The target is a cupin domain-containing protein from Paraburkholderia, and the sequence used may represent a single domain. Its binding site spans several strands and the adjoining loops, mixing nonpolar side chains, exposed backbone and charged groups.

Target sequence: MTIEQVEVVSFGSVIVGSNEAQGIRHSLLSPASNKLLSLTHTTMEPGASAGEELYPMFCESQTAYVLKGKIRIQFSNKVVDLNAGDAITFPGREPHTYHNLDGSKSAELIWVMVPSVGR

The starting design is a 93-residue minibinder: GLPIWAQFRIKDKDGNVSFNNGRLFSDEEEDEFKEAMREVVKKTPRKKLEKELKKRLKEFMKEKGKDDVEVEVAVGKNSSPLGLYFDDEDRVR

Computed backbone of the complex, before any changes:
């Protein structure tokens, strides 16, 4: 391991895929140089949604872990509800979207994507 | 209309993978890539957009001498991490 492989990424220093009109903000937490995984943090305002269209991530495996609030993840034929402390793992290319259906409380989660999908 | 989000994955003959603009492009090539994709987004109906973006990306790679590549494209009107965002104005992020 070289010194370049040890890197701190401060929360909020790298915003990725942001869409403030939808009430969602993504922040990259893994180094951009890491080819093995991507780690992102997501905040969702009350009622926020990643959208109605299902989409893949071009990775092999993806895990979401809910830090705060409740998240609904929708797949083609399945809906899964997650509370804070819950995690779900699914094939990265499995089409999905997700929602914070709580009209009054925000939600927060992290995503791990393997291998890296970032730059 | 609503902005278009797109995800691009390019794998070269040596197995190197680049997303969206990454390791395969110089800064100038990255700008050219983004502009080429924006032109497709502007003129292509949503239902054909993935196919046309994929086609144009393969043409772009061939133009840059990198024609032995595997490419994937997904598009949507979604808020997703780690993709390119095409709005109705002249910018690509």
């Amino acid at each position: 391991m070289t010194i370049e492989q040890v890197e701190v990424v401060s929360f909020g220093s790298v915003i990725v895929g942001s869409n403030e009109a939808q009430g969602i903000r993504h922040s990259l937490l893994s180094p951009a140089s890491n080819k093995l995984l991507s780690l992102t943090h997501t905040t969702m305002e009350p009622g926020a949604s990643a959208g109605e269209e299902l989409y893949p991530m071009f990775c092999e495996s993806q895990t979401a872990y809910v830090l705060k609030g409740k998240i609904r993840i929708q797949f083609s034929n399945k809906v899964v509800d997650l509370n804070a402390g819950d995690a779900i793992t699914f094939p990265g290319r499995e089409p999905h979207t997700y929602h914070n259906l709580d009209g009054s409380k925000s939600a927060e989660l992290i995503w791990v994507m393997v291998p890296s999908v970032g730059r | 209309g609503l902005p278009i989000w797109a995800q691009f994955r390019i794998k070269d003959k040596d197995g190197n993978v680049s997303f969206n603009n990454g390791r395969l492009f110089s800064d100038e090539e990255e700008d050219e890539f983004k502009e080429a994709m924006r032109e497709v987004v502007k003129k292509t109906p949503r239902k054909k957009l993935e196919k046309e973006l994929k086609k144009r990306l393969k043409e772009f790679m061939k133009e840059k001498g990198k024609d032995d590549v595997e490419v994937e494209v997904a598009v949507g009107k979604n808020s997703s991490p780690l993709g390119l965002y095409f709005d109705d104005e002249d910018r690509v992020r």

All structures and effects on binding described here come from computation, not experiment. Each trial mutates the reference, meaning the best design so far, and is compared with it.

Trial 1 combines N21->F and A74->D, for a large predicted loss. Binder N21, in a loop, only grazes target R119, while A74, in strand 3, rests against target P56 and F58. The variant cannot be placed reliably. A carboxylate beside those nonpolar rings is plausibly costly, but the two mutations are not tested separately.

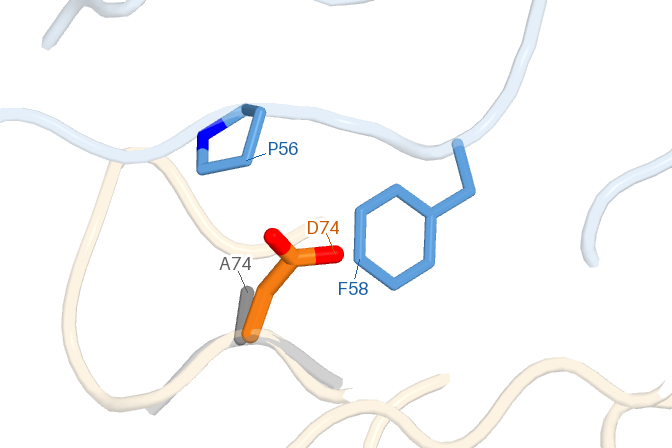
A74->D near target P56 and F58, with the variant overlaid on the earlier pose; the old side chain is gray, the new one orange and target residues blue. Only one of the repeated predictions is pictured each time, with dashes for its possible hydrogen bonds; the text counts only contacts that most of the models share.

In trial 2, Q7->L gives a poorer predicted binder. Binder Q7, in strand 1, hydrogen-bonds to the backbone of target P56 and F58 and lies against M57 and F58. Leucine's side chain cannot form such bonds, which may explain why no dependable pose emerges.

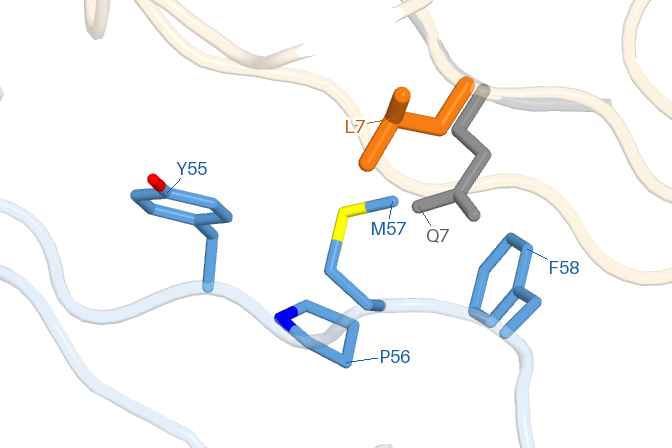
Q7->L with target Y55, P56, M57 and F58.

Trial 3, Q7->N, scores below the reference. Asparagine keeps the amide but is one methylene shorter, so it may not reach the target backbone, although the pose is too uncertain to confirm this.

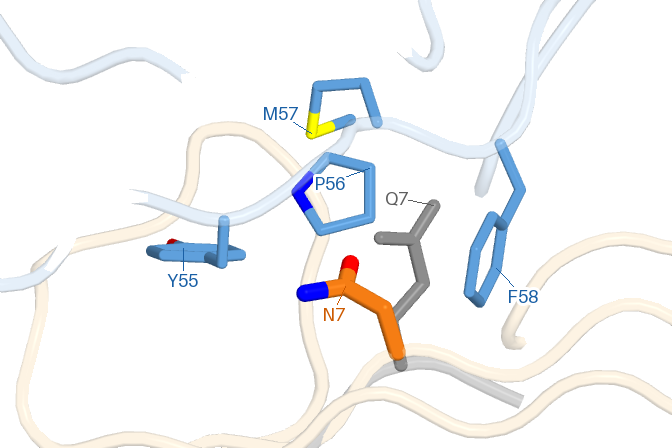
Q7->N beside target residues Y55 to F58.

In trial 4, Y85->F scores about level with the reference and is not kept. Neither ring makes a consistent target contact from this position in strand 4. Elsewhere, binder S79 trades a backbone hydrogen bond with target A50 for a bond to H26, and binder N78 gains contact with A50.

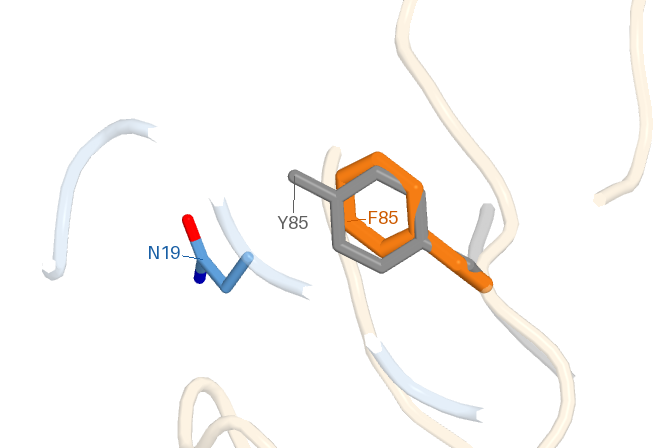
Y85->F with target N19.

Trial 5 pairs F19->W with N78->K and underperforms in silico. Binder F19, in strand 2, touches target F58, S116, V117 and G118, while loop residue N78 hydrogen-bonds to the backbone of target A50 and E53 and contacts Y55. The variant's placement is unreliable. Either the larger ring or the loss of the amide could be responsible.

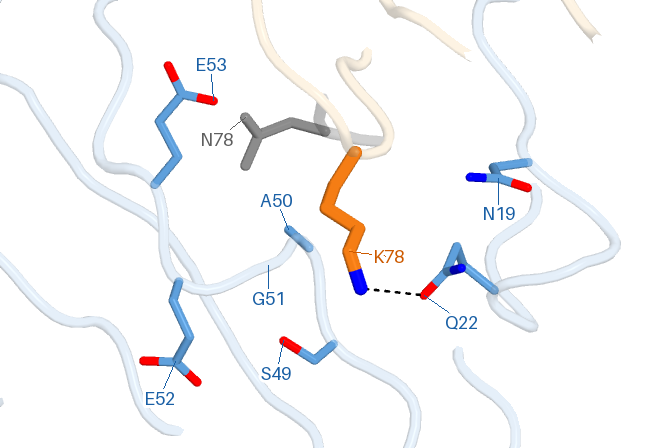
N78->K with nearby target residues, including A50, G51 and E53.

In trial 6, P81->R brings a predicted loss. The binder's loop proline sits against target H26, and the arginine variant has no well-defined pose. A long, charged side chain may fit poorly here, or the loop may need proline's rigidity.

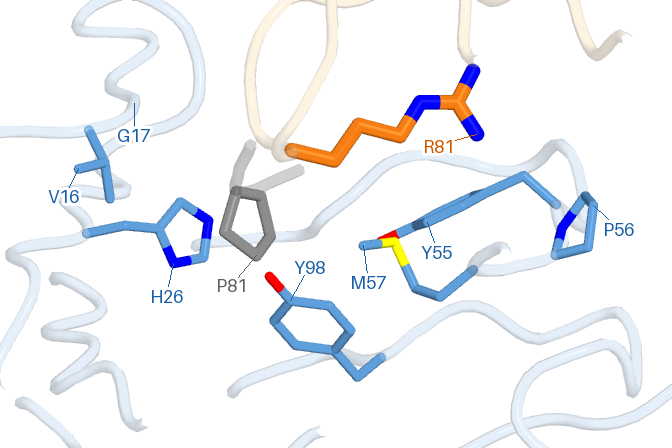
P81->R with surrounding target residues, including H26, Y55 and M57.

Trial 7, E72->M, yields a poorer predicted binder. Binder E72, in strand 3, leans on target F58 and forms a salt bridge with R93. Methionine could supply nonpolar contact but not the charge, a possible reason why its complex is not modelled with confidence.

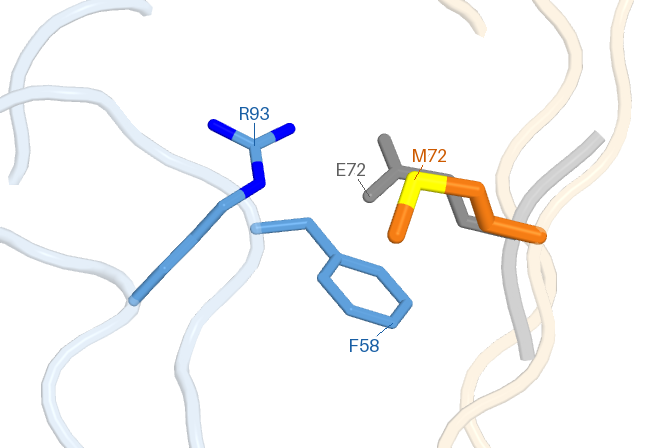
E72->M near target F58 and R93, with the variant overlaid on the earlier pose.

In trial 8, Q7->D scores below the reference, with no reliable pose. Aspartate is shorter than glutamine and cannot donate a hydrogen bond, so it probably makes a poor partner for the backbone around target P56 and F58.

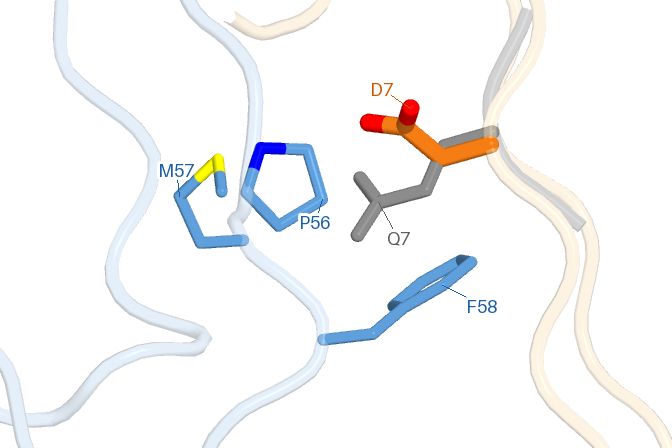
Q7->D with target P56, M57 and F58.

Trial 9, F19->N, outperforms the reference in silico and replaces it. The binder's phenylalanine touched target F58 and S116 through G118, whereas asparagine retains only the V117 contact. The contacts do not explain the gain, though a small polar residue may sit more easily beside this target loop.

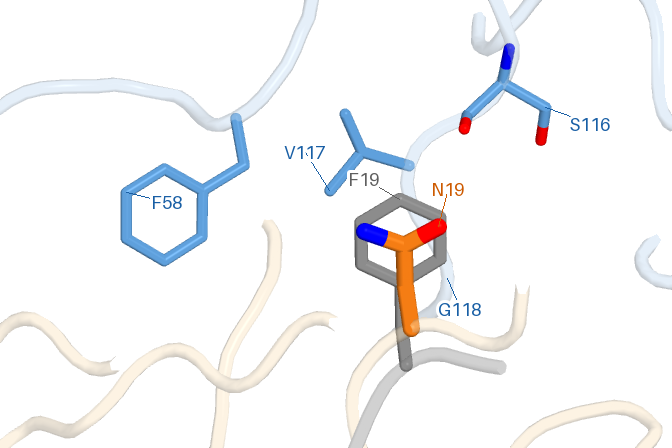
F19->N with target F58, S116, V117 and G118.

Trial 10 applies Q7->N to the new reference and gives a predicted loss. Asparagine still touches target F58, but both glutamine's backbone hydrogen bonds and its M57 contact disappear. New contacts elsewhere, including a bond from binder N19 to the backbone of target S116, do not compensate. This supports the inference that the amide needs glutamine's reach.

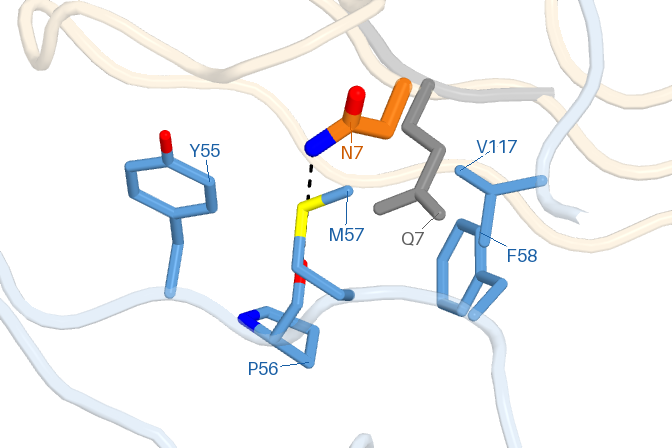
Q7->N with target residues Y55 to F58 and V117.

In trial 11, F8->W leaves predicted binding essentially unchanged, and the reference stands. Either ring at this strand 1 position merely brushes target F58. Binder N19 gains a backbone hydrogen bond with target G118, while binder Q7 loses its M57 contact and its bond to F58, and binder S80 leaves target Y55.

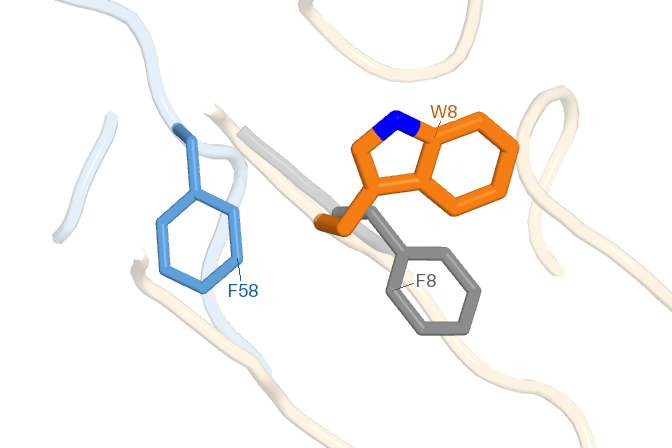
F8->W with target F58.

Trial 12, L2->K, scores far below the reference. This loop leucine near the binder's N-terminus has no persistent target contact, and the lysine variant cannot be positioned with confidence. The contacts leave the size of this loss unexplained.

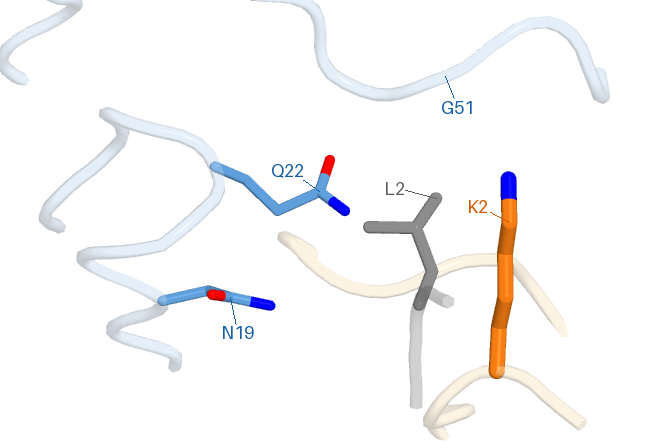
L2->K with target N19, Q22 and G51.

Trial 13 combines R46->Y and L82->M, giving a better predicted binder that becomes the reference. In the binder's helix 2, tyrosine replaces a salt bridge to target E53 with a hydrogen bond and packing against the same residue. At loop position 82, leucine touched target T40, M113 and V117, whereas the more flexible methionine meets V16, V117 and G118. Binder S79 also gains a hydrogen bond to target N19 and contacts with I24 and A50. Either mutation, or both, could account for the gain.

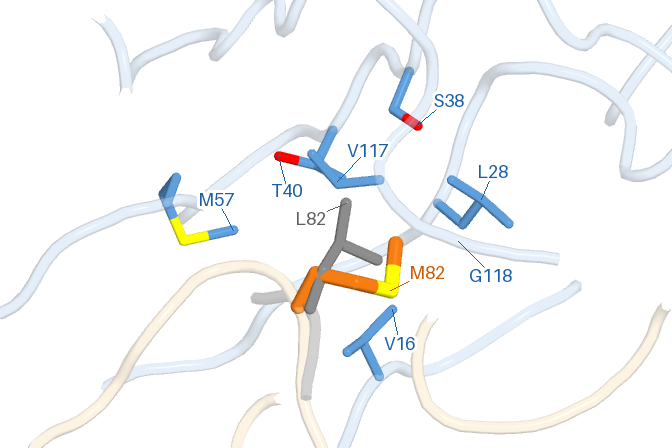
L82->M with surrounding target residues, including V16, T40, V117 and G118.

In trial 14, E72->D underperforms in silico. Aspartate preserves both the contact with target F58 and the salt bridge to R93, so these contacts do not explain the loss. Elsewhere, binder M82 reaches target M57, and binder S79 loses its bond to target N19. Together with the methionine result, this suggests that both length and charge matter at position 72.

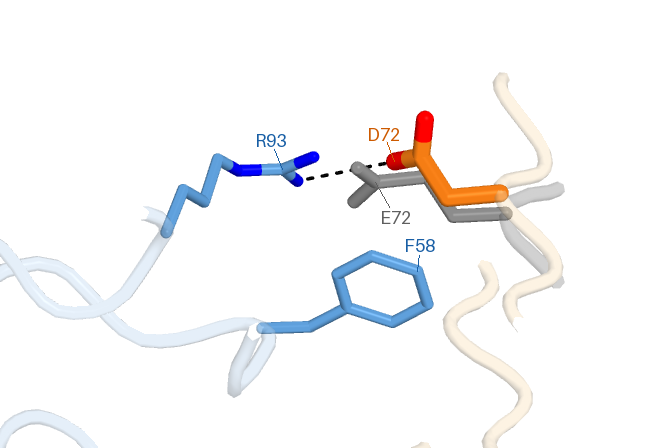
E72->D with target F58 and R93.

Trial 15, N20->Q with Y85->N, produces a poorer predicted binder. Loop position 20 exchanges a hydrogen bond to the backbone of target V117 for a bond to S116 and contact with K35. Binder Y85, which by now touches target G17, loses that contact as asparagine. Binder P81 and M82 gain contact with target M57, but binder N78 and S79 give up hydrogen bonds to target A50, N19 and H26. That loosening may underlie the loss, which cannot be assigned to either mutation alone.

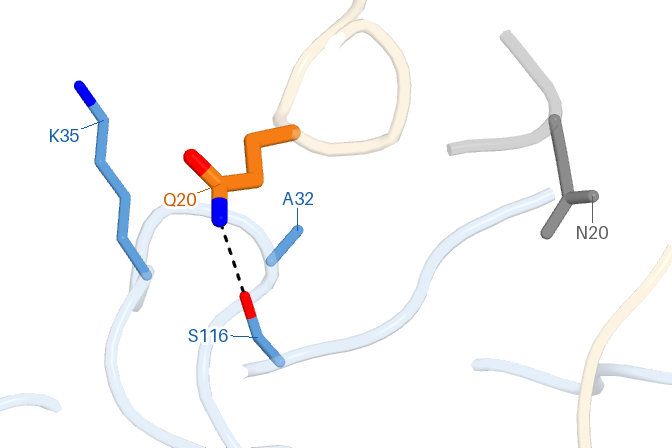
N20->Q with target A32, K35 and S116, with the old binder overlaid on the new pose.

In trial 16, E30->D and A74->S together score about the same as the reference and are not retained. Shortening the acid in the binder's helix 1 removes its salt bridge to target R119, and binder S79 loses a backbone bond to target H26. Serine, like alanine, fits against target P56 and F58. The salt bridge appears dispensable, unless the two mutations offset each other.

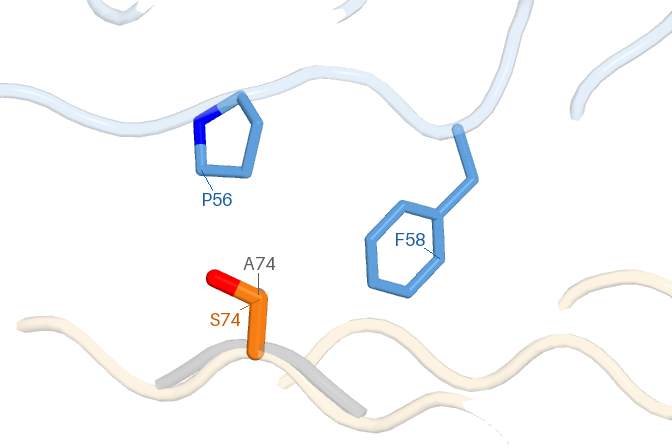
A74->S with target P56 and F58.

Trial 17 applies Q7->D to the current reference, with a large predicted loss. No trustworthy pose replaces the one in which glutamine bonds to the backbone of target P56 and F58. As before, a short acid seems unable to stand in for the longer amide.

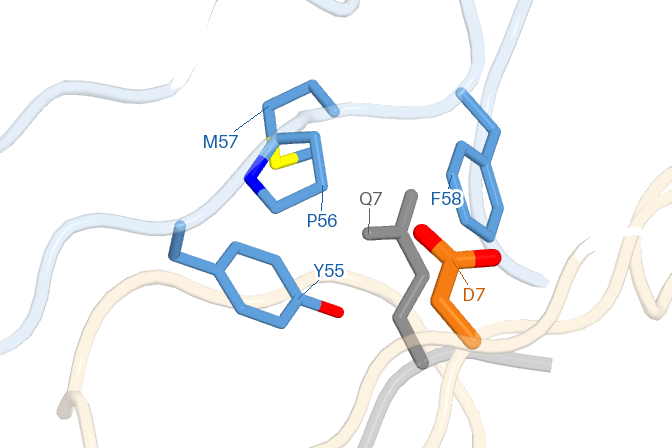
Q7->D beside target Y55, P56, M57 and F58.

In trial 18, S80->A scores above the reference and is carried forward. Both residues at this loop position touch target Y55 and hydrogen-bond to H26 through their own backbone. Binder S79 loses its bond to target N19, and binder P81 its contact with H26. These changes do not explain the gain, although a methyl group may suit the Y55 ring better than a hydroxyl with no target partner.

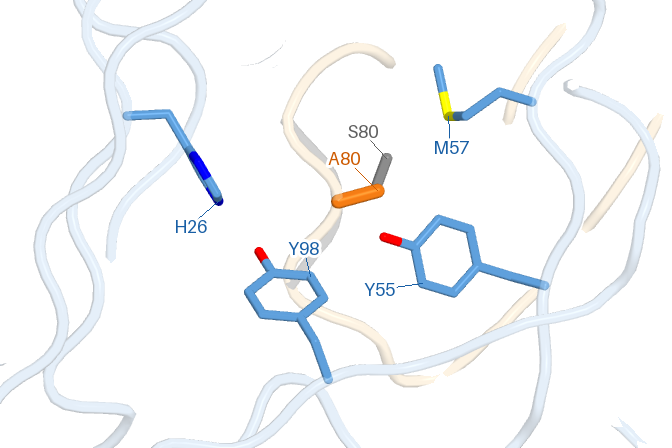
S80->A with target H26, Y55, M57 and Y98.

The best design overall carries F19->N, R46->Y, S80->A and L82->M. It is a far better predicted binder than the starting design, and its interface is modelled with confidence.

Final sequence: GLPIWAQFRIKDKDGNVSNNNGRLFSDEEEDEFKEAMREVVKKTPYKKLEKELKKRLKEFMKEKGKDDVEVEVAVGKNSAPMGLYFDDEDRVR

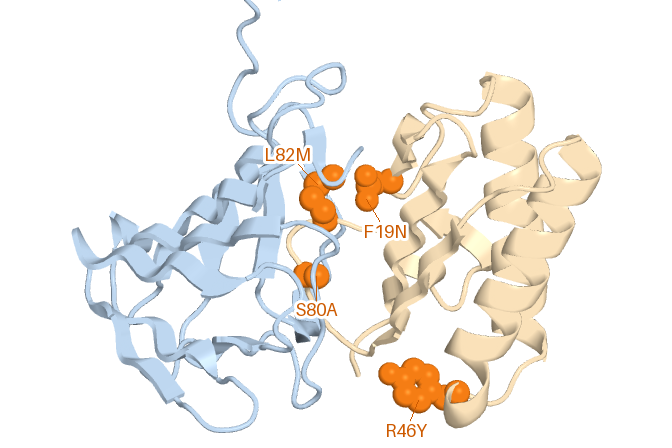
The final complex, with the target pale blue, the binder pale orange and side chains that differ from the start as orange spheres.

Against this target, the predictions favor a binder whose strands cover the target's P56 to F58 loop. That calls for glutamine at binder position 7 to reach the backbone, glutamate at 72 to meet F58 and R93, and a small neutral residue at 74. The binder's loop from 77 to 82 forms the other main contact. There, N78 and S79 supply hydrogen bonds around target A50, E53 and H26, and alanine at 80 lies against Y55. Proline at 81 meets target T40, W111 and M113 in the final model.

The predictions also favor asparagine over phenylalanine at binder position 19, beside target V117. Tyrosine at 46, facing target E53, and methionine at 82, against target V16 and V117, are supported only as a pair. The substitutions to avoid are leucine or shorter polar residues at 7, methionine or aspartate at 72, arginine at 81, and lysine at 2, where leucine touches target Q22 in the final model.